The target is a carrier domain-containing protein from Streptomyces.

Target sequence: MSTRHLAGDGSSNLEEIVLGVVAEVVRTDSVTPGDSFYDLGGTSLQAVRICTRLGPRLGTDISPDTLFESGDLAEFIQAIAAAWA

Starting nanobody (VHH), numbered sequentially along the chain: QVQLVESGGGLVQAGGSLRLSCTASGRTSSLKAMAWFRQAPGKERDRVSAINLKAGITWYHDSVKGRFTISRDNAKNTVYLQMNSLKPEDTAVYYCAAAETSGAKTPSQYDYWGQGTQVTVSS

Predicted starting complex, target first:
């Protein structure tokens, strides 16, 4: 188990879960925090699917707007963590 | 249905460190968050740090940010609060708390509480 956390509000567990769900939904195996959802070819329907899968796994509800407003997945991850706190 | 037992409190000089532990037992699968609260004499119980048990997201009160670290070990039913650079104003009874609701912030939103462990920081 990792004890690392992002800027006082994140962890490697959060990043692992988010990147994995994005990779599953957009059907690719090379997703990194620096990737943009739009550059991966993500659609609005996929964004809804990602957030629907993330909620139960993260223990918090995630609005698709959070993903739409994020310039890359690192920003998305940080926004999720900030909203929980 | 859930029991929380804290340990690790004590007397330490300013600038020192302590590590608090909280072990949860019982029906722990329902828990979504755990937190450390502290209460100094004559003061309200304040949330010091919290952790999301699903995703590992952490939160710290500004007064402890950079000095305290909350973590969950491989045992998964134990959370820790590593307290470094301790100050006399950190002196309080520290309580472990757990919630079945994500995003719990106030004491009334936490469902289970430990008995507390005293931390005393001398100058």
């Amino acid at each position: 188990m990792s004890t690392r956390h992002l800027a006082g509000d994140g962890s490697s567990n959060l990043e692992e879960i988010v990147l994995g769900v994005v990779a599953e939904v957009v059907r690719t195996d090379s997703v990194t925090p620096g990737d943009s959802f739009y550059d991966l070819g993500g659609t609005s329907l996929q964004a809804v699917r990602i957030c629907t899968r993330l909620g139960p796994r993260l223990g918090t509800d995630i609005s698709p707007d959070t993903l739409f407003e994020s310039g890359d997945l690192a920003e998305f991850i940080q926004a999720i963590a900030a909203a929980w706190a | 249905q859930v029991q929380l037992v804290e340990s690790g409190g004590g007397l330490v000089q300013a600038g020192g460190s302590l590590r608090l532990s909280c072990t949860a037992s019982g029906r722990t699968s329902s828990l979504k968050a755990m937190a450390w609260f502290r209460q100094a004499p004559g003061k309200e119980r304040d949330r010091v740090s919290a952790i999301n048990l699903k995703a590992g997201i952490t939160w710290y009160h500004d007064s402890v940010k950079g000095r305290f670290t909350i973590s969950r070990d491989n045992a998964k039913n134990t959370v820790y609060l590593q307290m470094n650079s301790l100050k006399p104003e950190d002196t309080a009874v520290y309580y472990c708390a757990a919630a079945e609701t994500s995003g719990a912030k106030t004491p009334s939103q936490y469902d289970y509480w430990g008995q507390g462990t005293q931390v005393t920081v001398s100058s």

None of these binders was made or tested, so every structure and binding effect below is a prediction.

## Round 1: N52Y and K54F

Both substitutions fell in the nanobody's CDR2. Asn52 had hydrogen-bonded to the backbone of target Leu58 and packed against target Trp84, while Lys54 had rested on target Leu58 and Gly59.

The pair was predicted to diminish binding, so the starting design remained the parent sequence. The variant had no reliable pose from which to read contacts. Two aromatic rings may have been too bulky here, and tyrosine probably could not reproduce the short amide's hydrogen bond.

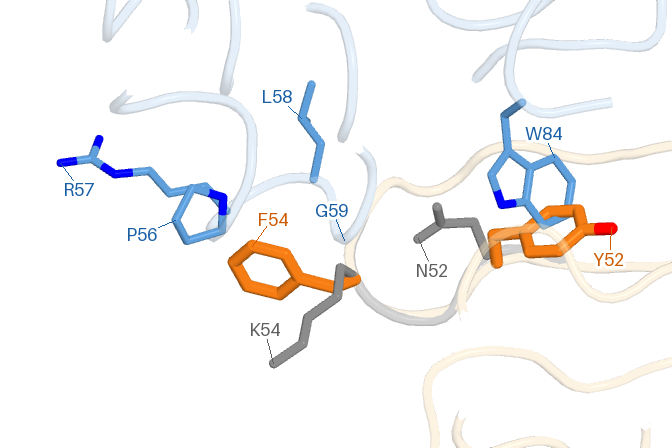
N52Y and K54F laid onto the parent's pose near target Leu58, Gly59 and Trp84, with old side chains gray, new ones orange and target residues blue. These views use one predicted model apiece and draw its polar contacts as dashes; only those that persist from model to model count as bonds in the text.

## Round 2: I57T, G103S and K105L

Ile57 in CDR2 had packed against the target's Leu14, Ala81 and Trp84. In CDR3, Gly103 had grazed that same tryptophan, and Lys105 had hydrogen-bonded to the backbone of target Ala85.

Predicted binding diminished, and the substitutions were dropped. No dependable complex emerged. Threonine offers a hydrophobic patch less than isoleucine does, and leucine's side chain cannot donate a hydrogen bond, so either could have contributed.

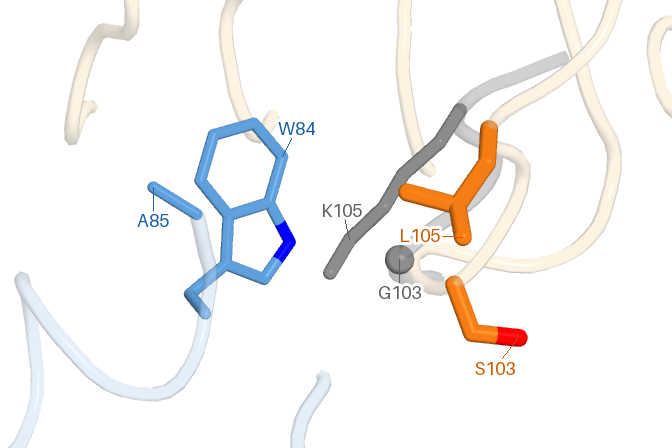
G103S and K105L on the parent's pose, beside target Trp84 and Ala85.

## Round 3: I57T, T58R and S102N

I57T again altered the residue lying on target Leu14, Ala81 and Trp84. Its neighbor Thr58 had only brushed target Asp9 and Trp84, and Ser102 in CDR3 had hydrogen-bonded to the backbone of target Gly59.

This combination was predicted to diminish binding and was set aside. Its placement was uncertain. Sharing I57T with round 2 suggested that the isoleucine's hydrophobic packing mattered, although that substitution was never tried alone.

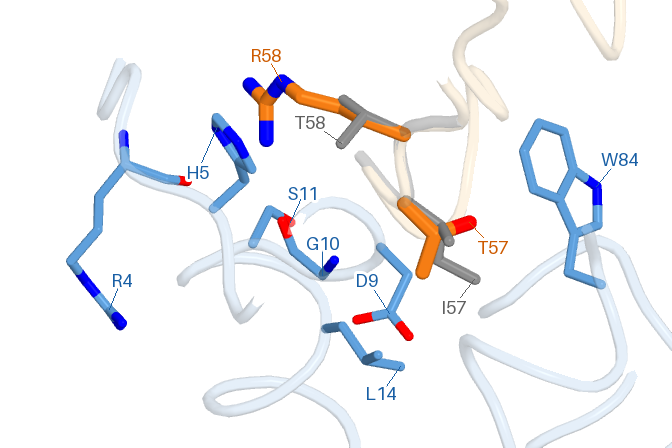
I57T and T58R on the parent's pose, with target Asp9, Leu14 and Trp84.

## Round 4: G56N, T58S and S102A

Gly56 in CDR2 had lightly touched the target's Gly10, Ser11 and Asn13. Thr58 had been a marginal contact for target Asp9 and Trp84, and Ser102 had bonded to the backbone of target Gly59.

Together they were predicted to boost binding, and this variant became the parent sequence. The pose shifted. Asn56 packed on target Asn13, Ser58 just reached target Trp84, and the backbone of Ala102 hydrogen-bonded to that tryptophan. The nanobody's framework Arg47 gained a hydrogen bond to the backbone of target Ala85, its Lys105 packed on that alanine, and its Trp59 packed on target Trp84. Meanwhile, nanobody Lys54 and Ala55 stopped packing on target Leu58.

A closer fit around the target's C-terminal residues may explain the gain, but no single substitution could be credited.

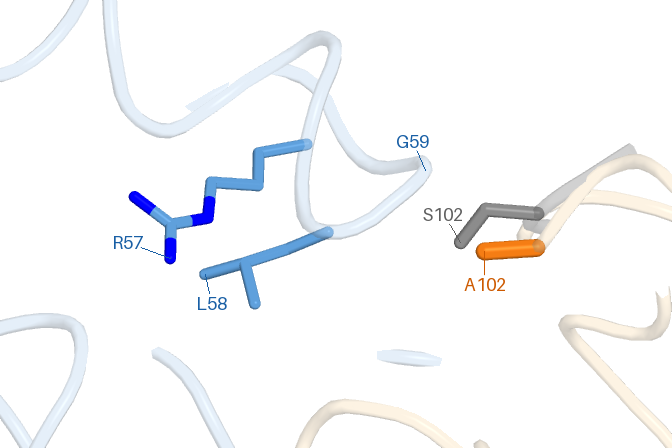
S102A near target Arg57, Leu58 and Gly59, with the old binder laid onto the new pose.

## Round 5: N52L, K54F and K105I

Asn52 had retained its contacts with target Leu58 and Trp84. Lys54 now sat near the target's Arg57, another positive charge, and Lys105 lay against target Ala85.

Predicted binding diminished sharply, and the parent sequence was kept. The variant could not be placed with confidence. Leucine is close to asparagine in size but has no polar group, so a lost hydrogen bond at position 52 may have outweighed any relief from charge repulsion.

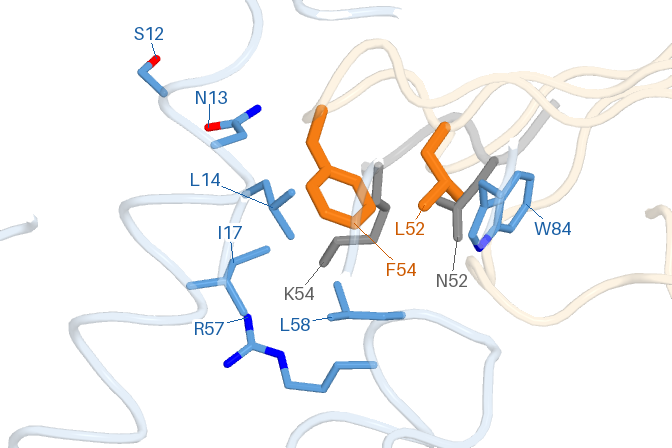
N52L and K54F with target Leu14, Arg57, Leu58 and Trp84.

## Round 6: S58P and K105R

Ser58 had made only glancing contact with target Trp84, while Lys105 had packed on target Ala85.

The two were predicted to diminish binding greatly, and neither was retained from this round. No trustworthy pose was found. Arginine preserves lysine's charge, making proline the likelier culprit: it restricts the backbone and removes an amide hydrogen, here right between the nanobody's contact residues Ile57 and Trp59.

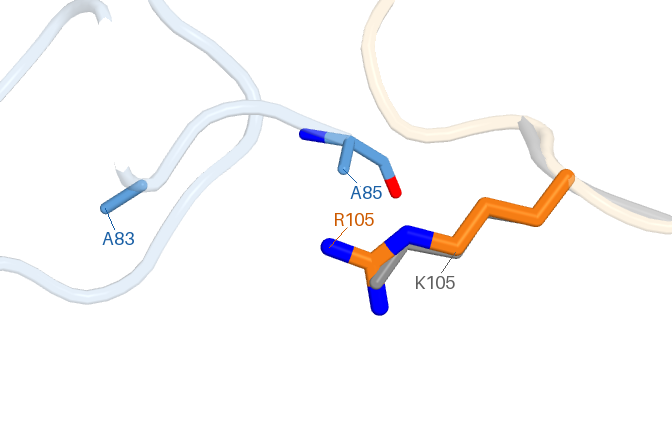
K105R on the parent's pose, near target Ala83 and Ala85.

## Round 7: N52D and A102L

Asn52 had bonded to the backbone of target Leu58 and packed on target Trp84, which was also the hydrogen-bond partner of the nanobody's Ala102 backbone.

A large drop in binding was predicted, leaving the parent sequence unchanged. The binding geometry was unresolved. Aspartate has asparagine's shape but cannot normally donate a hydrogen bond, and its charge is costly to bury. Leucine may also have crowded a spot where alanine fitted.

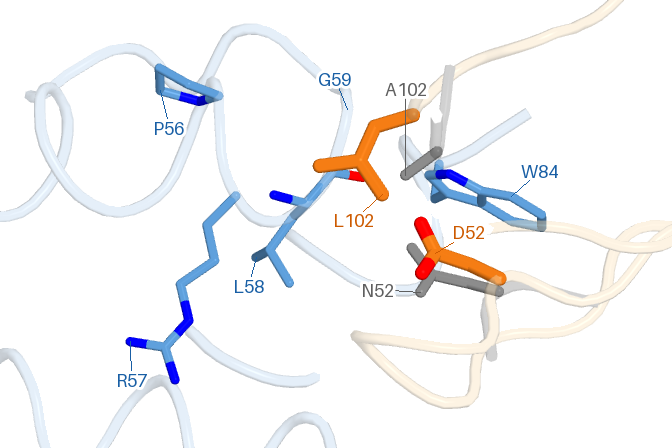
N52D and A102L on the parent's pose, around target Leu58, Gly59 and Trp84.

## Round 8: N52A and G103M

These substitutions replaced Asn52, which had contacted target Leu58 and Trp84, and Gly103, which had skimmed target Gly59.

Modelled binding diminished steeply, and the pair was discarded. There was no credible pose to inspect. Alanine lacks the amide, while methionine adds bulk and removes glycine's flexibility from CDR3; either might have been responsible.

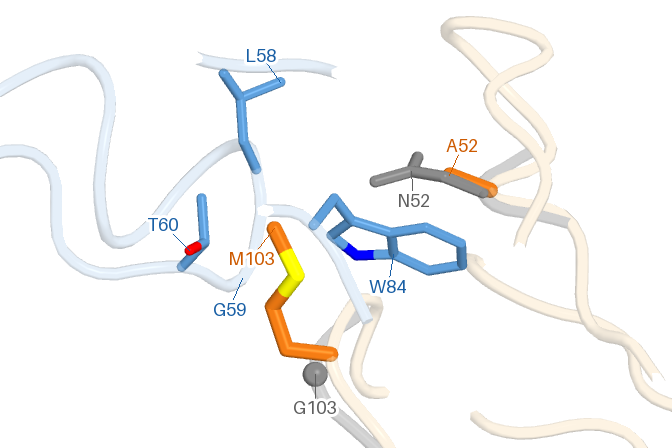
N52A and G103M on the parent's pose, with target Leu58, Gly59, Thr60 and Trp84.

## Round 9: K54N and A55N

Lys54 had been close to the like-charged target Arg57. Ala55 had packed against target Leu14, and their backbones had shared a hydrogen bond.

The variant was predicted to diminish binding substantially and went no further. Its orientation on the target was unclear. A backbone hydrogen bond needs close approach, which a larger polar side chain facing leucine might have prevented.

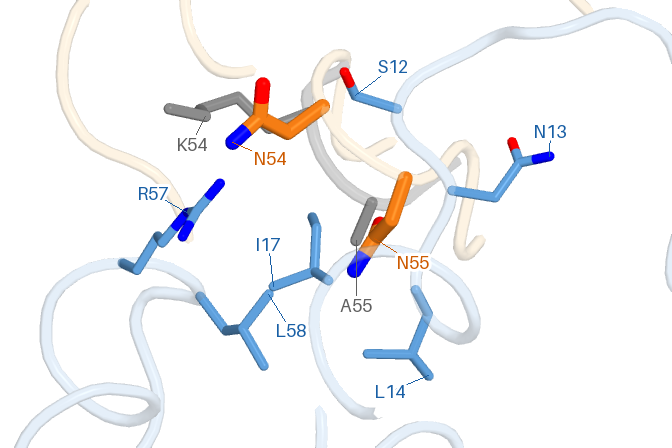
K54N and A55N on the parent's pose, near target Asn13, Leu14 and Arg57.

## Round 10: W59L and K105V

Trp59 in CDR2 had covered target Trp84 and Ala85, with Lys105 also packing on the alanine.

The prediction was for greatly diminished binding, so the parent sequence stood. No convincing complex formed in the model. Both replacements were hydrophobic but shorter, and may have left this end of the target poorly covered.

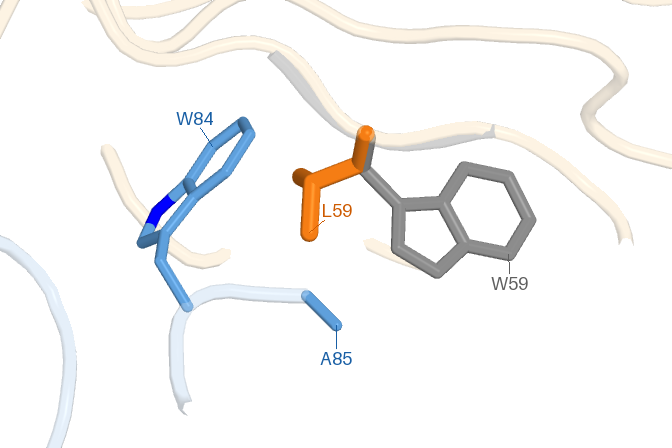
W59L on the parent's pose, beside target Trp84 and Ala85.

## Round 11: A50L and N52G

Both Ala50 and Asn52 in CDR2 had packed on target Trp84, and the asparagine had also bonded to the backbone of target Leu58.

Binding was predicted to diminish heavily, and the substitutions were abandoned. The pose was indeterminate. Leucine may have intruded on the space occupied by the target's tryptophan, while glycine left no side chain to hydrogen-bond.

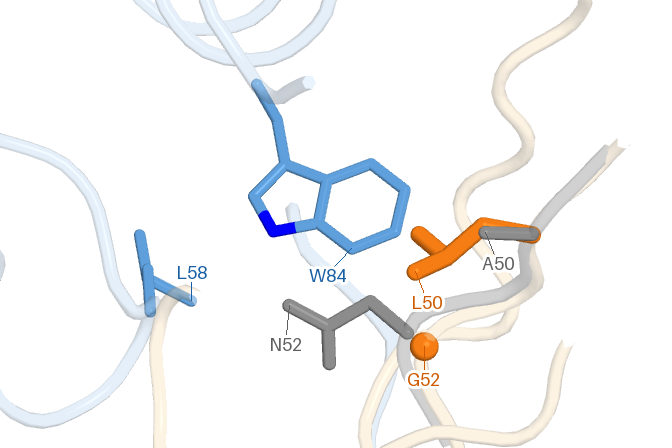
A50L and N52G on the parent's pose, with target Leu58 and Trp84.

## Round 12: N52D and K54A

N52D again changed the residue touching target Leu58 and Trp84, this time alongside removal of the lysine near target Arg57.

Predicted binding fell far below that of the parent sequence, which was retained. Again no pose could be trusted. Trading a positive charge for a negative one near an arginine looks attractive, but it probably could not compensate for losing the neutral amide.

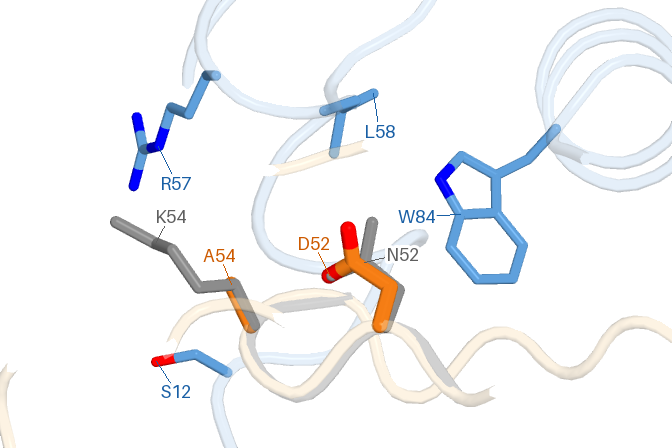
N52D and K54A on the parent's pose, near target Arg57, Leu58 and Trp84.

## Round 13: A33V and K105R

Ala33 in CDR1 had made no consistent contact with the target. Lys105 had packed on target Ala85.

This pair was predicted to boost binding and was carried forward as the parent sequence. In a shifted pose, Val33 packed on target Trp84 and Arg105 hydrogen-bonded to the backbone of target Ala85, while the nanobody's Ala102 lost its bond to target Trp84.

Valine's extra methyl groups plausibly filled space beside the indole ring, and arginine offers several donors for backbone oxygens. Their contributions could not be separated, but the result supported proline as the problem in round 6.

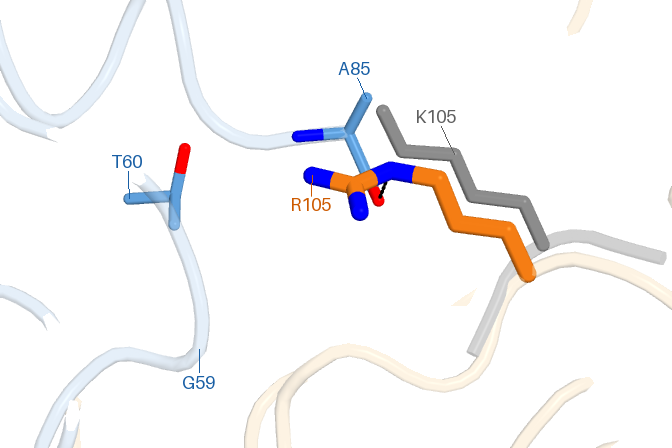
K105R with target Gly59, Thr60 and Ala85.

## Round 14: N52E, N56G and S58R

Within CDR2, Asn52 had engaged target Leu58 and Trp84, Asn56 had packed on target Asn13, and Ser58 had brushed target Trp84.

The trio was predicted to diminish binding severely and was not kept. No well-defined pose resulted. Glutamate brought extra length and charge to the amide's site, and glycine removed the side chain that had met target Asn13. Either could have hurt, as could the bulky arginine.

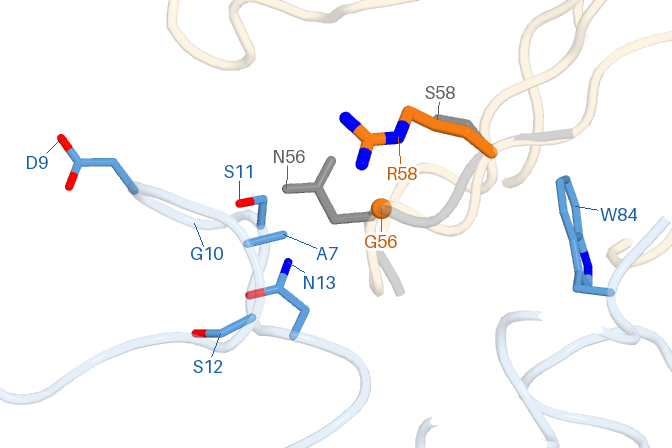
N56G and S58R on the parent's pose, near target Asp9, Asn13 and Trp84.

## Round 15: K32Q and E100R

Neither Lys32 in CDR1 nor Glu100 in CDR3 had touched the target consistently.

A boost in binding was predicted, making this the new parent sequence. Gln32 and Arg100 formed no steady contacts either, although the nanobody's Ala102 now packed on target Leu58. The contacts did not clearly explain the gain; an indirect effect on loop shape or electrostatics was possible.

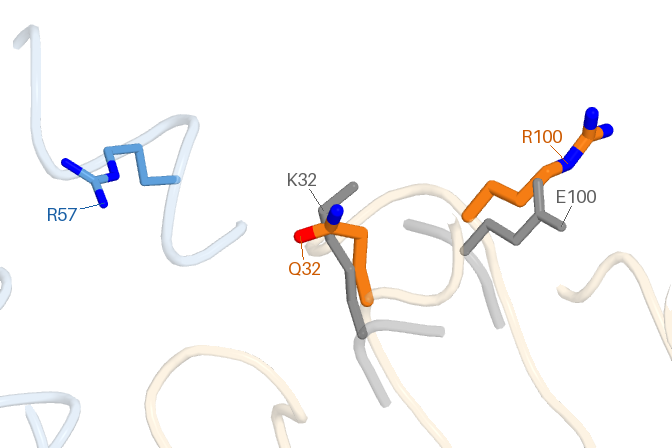
K32Q and E100R with target Arg57.

## Round 16: Q32E and W59R

Gln32 had lacked a regular partner on the target, whereas Trp59 had packed on target Trp84 and Ala85.

These substitutions were predicted to diminish binding markedly, so the parent sequence stayed. Glu32 just reached target Arg57. Arg59 kept the tryptophan's packing partners and added a hydrogen bond to the backbone of target Ala82.

The pose shifted, however. Nanobody Ala102 regained its bond to target Trp84 but left target Leu58, and nanobody Arg105 lost a bond the parent had made to the backbone of target Gly59. Arginine may have been a poor stand-in for a broad, rigid ring, though Q32E could share the blame.

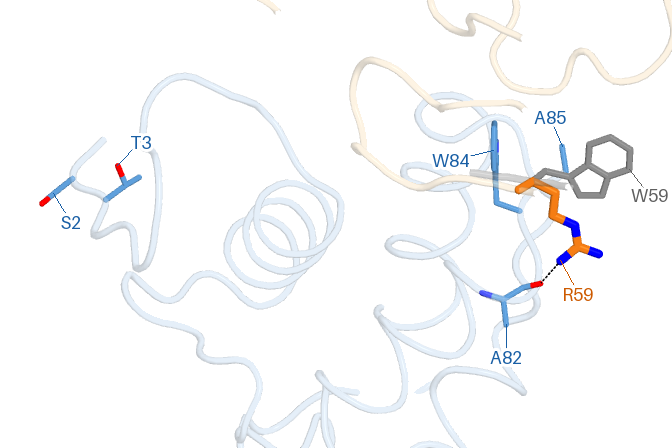
W59R with target Ala82, Trp84 and Ala85.

## Round 17: I51A, S58L and W59D

Ile51 and Ser58 in CDR2 had each grazed target Trp84, and Trp59 had packed on both target Trp84 and Ala85.

Computed binding diminished greatly, and the variant was dropped. Ala51 still grazed target Trp84 and Leu58 of the nanobody reached target Ala7, but Asp59 packed only on target Ala85. Nanobody Ala102 exchanged its packing on target Leu58 for a backbone bond to target Trp84. The nanobody also lost Ala50's packing on that tryptophan and Arg47's bond to target Ala85.

A small, charged residue at position 59 probably left the target's tryptophan less enclosed, and trimming Ile51 may have loosened CDR2.

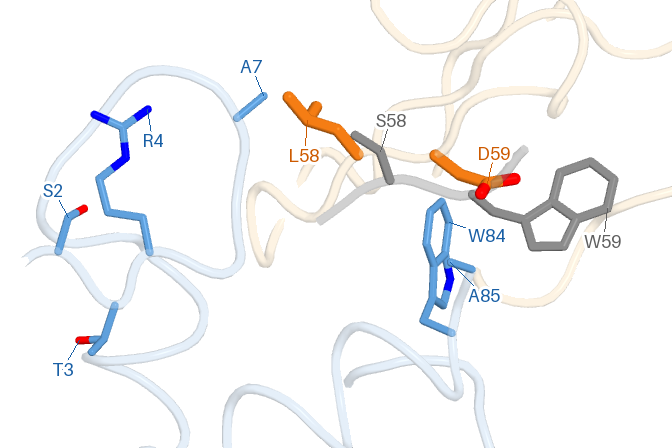
S58L and W59D with target Ala7, Trp84 and Ala85.

## What the predictions favor

The best design came from round 15 and carried K32Q, A33V, G56N, T58S, E100R, S102A and K105R. It was predicted to bind far better than the starting nanobody, with moderate confidence in the interface.

Final sequence: QVQLVESGGGLVQAGGSLRLSCTASGRTSSLQVMAWFRQAPGKERDRVSAINLKANISWYHDSVKGRFTISRDNAKNTVYLQMNSLKPEDTAVYYCAAARTAGARTPSQYDYWGQGTQVTVSS

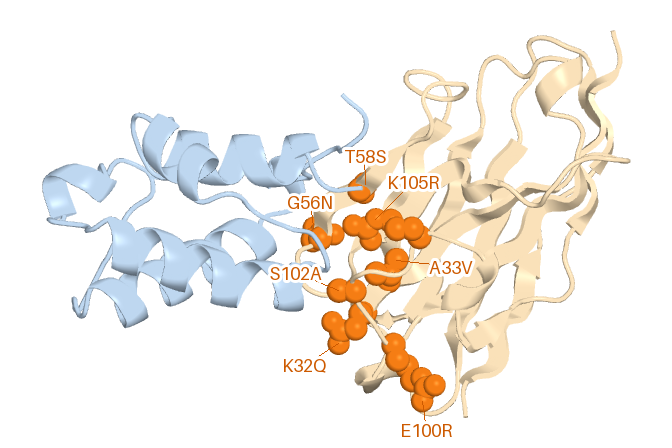
The whole final complex, with the target pale blue, the binder pale orange and side chains that differ from the start as orange spheres.

The predictions favor enclosing target Trp84 with the nanobody's Val33, Ala50, Asn52, Ile57 and Trp59. That means small hydrophobic side chains at 33 and 50, a larger one at 57 that also reaches target Leu14 and Ala81, and a broad aromatic ring at 59.

They also favor hydrogen bonds to the target's backbone: from the neutral amide of Asn52 to target Leu58, from Arg105 to target Gly59 and Ala85, and from Arg47 to target Ala85. Compact residues suit the close approaches, with nanobody Ala55 at target Leu14, Asn56 at target Asn13 and Ala102 at target Leu58.

In the nanobody, the predictions argue against replacing Asn52 or Trp59, putting polar residues at 55 or 57, enlarging 50 or 102, using proline or bulky residues at 58, or making 105 aliphatic. Every substitution was tried in combination, so these are patterns across variants rather than isolated effects.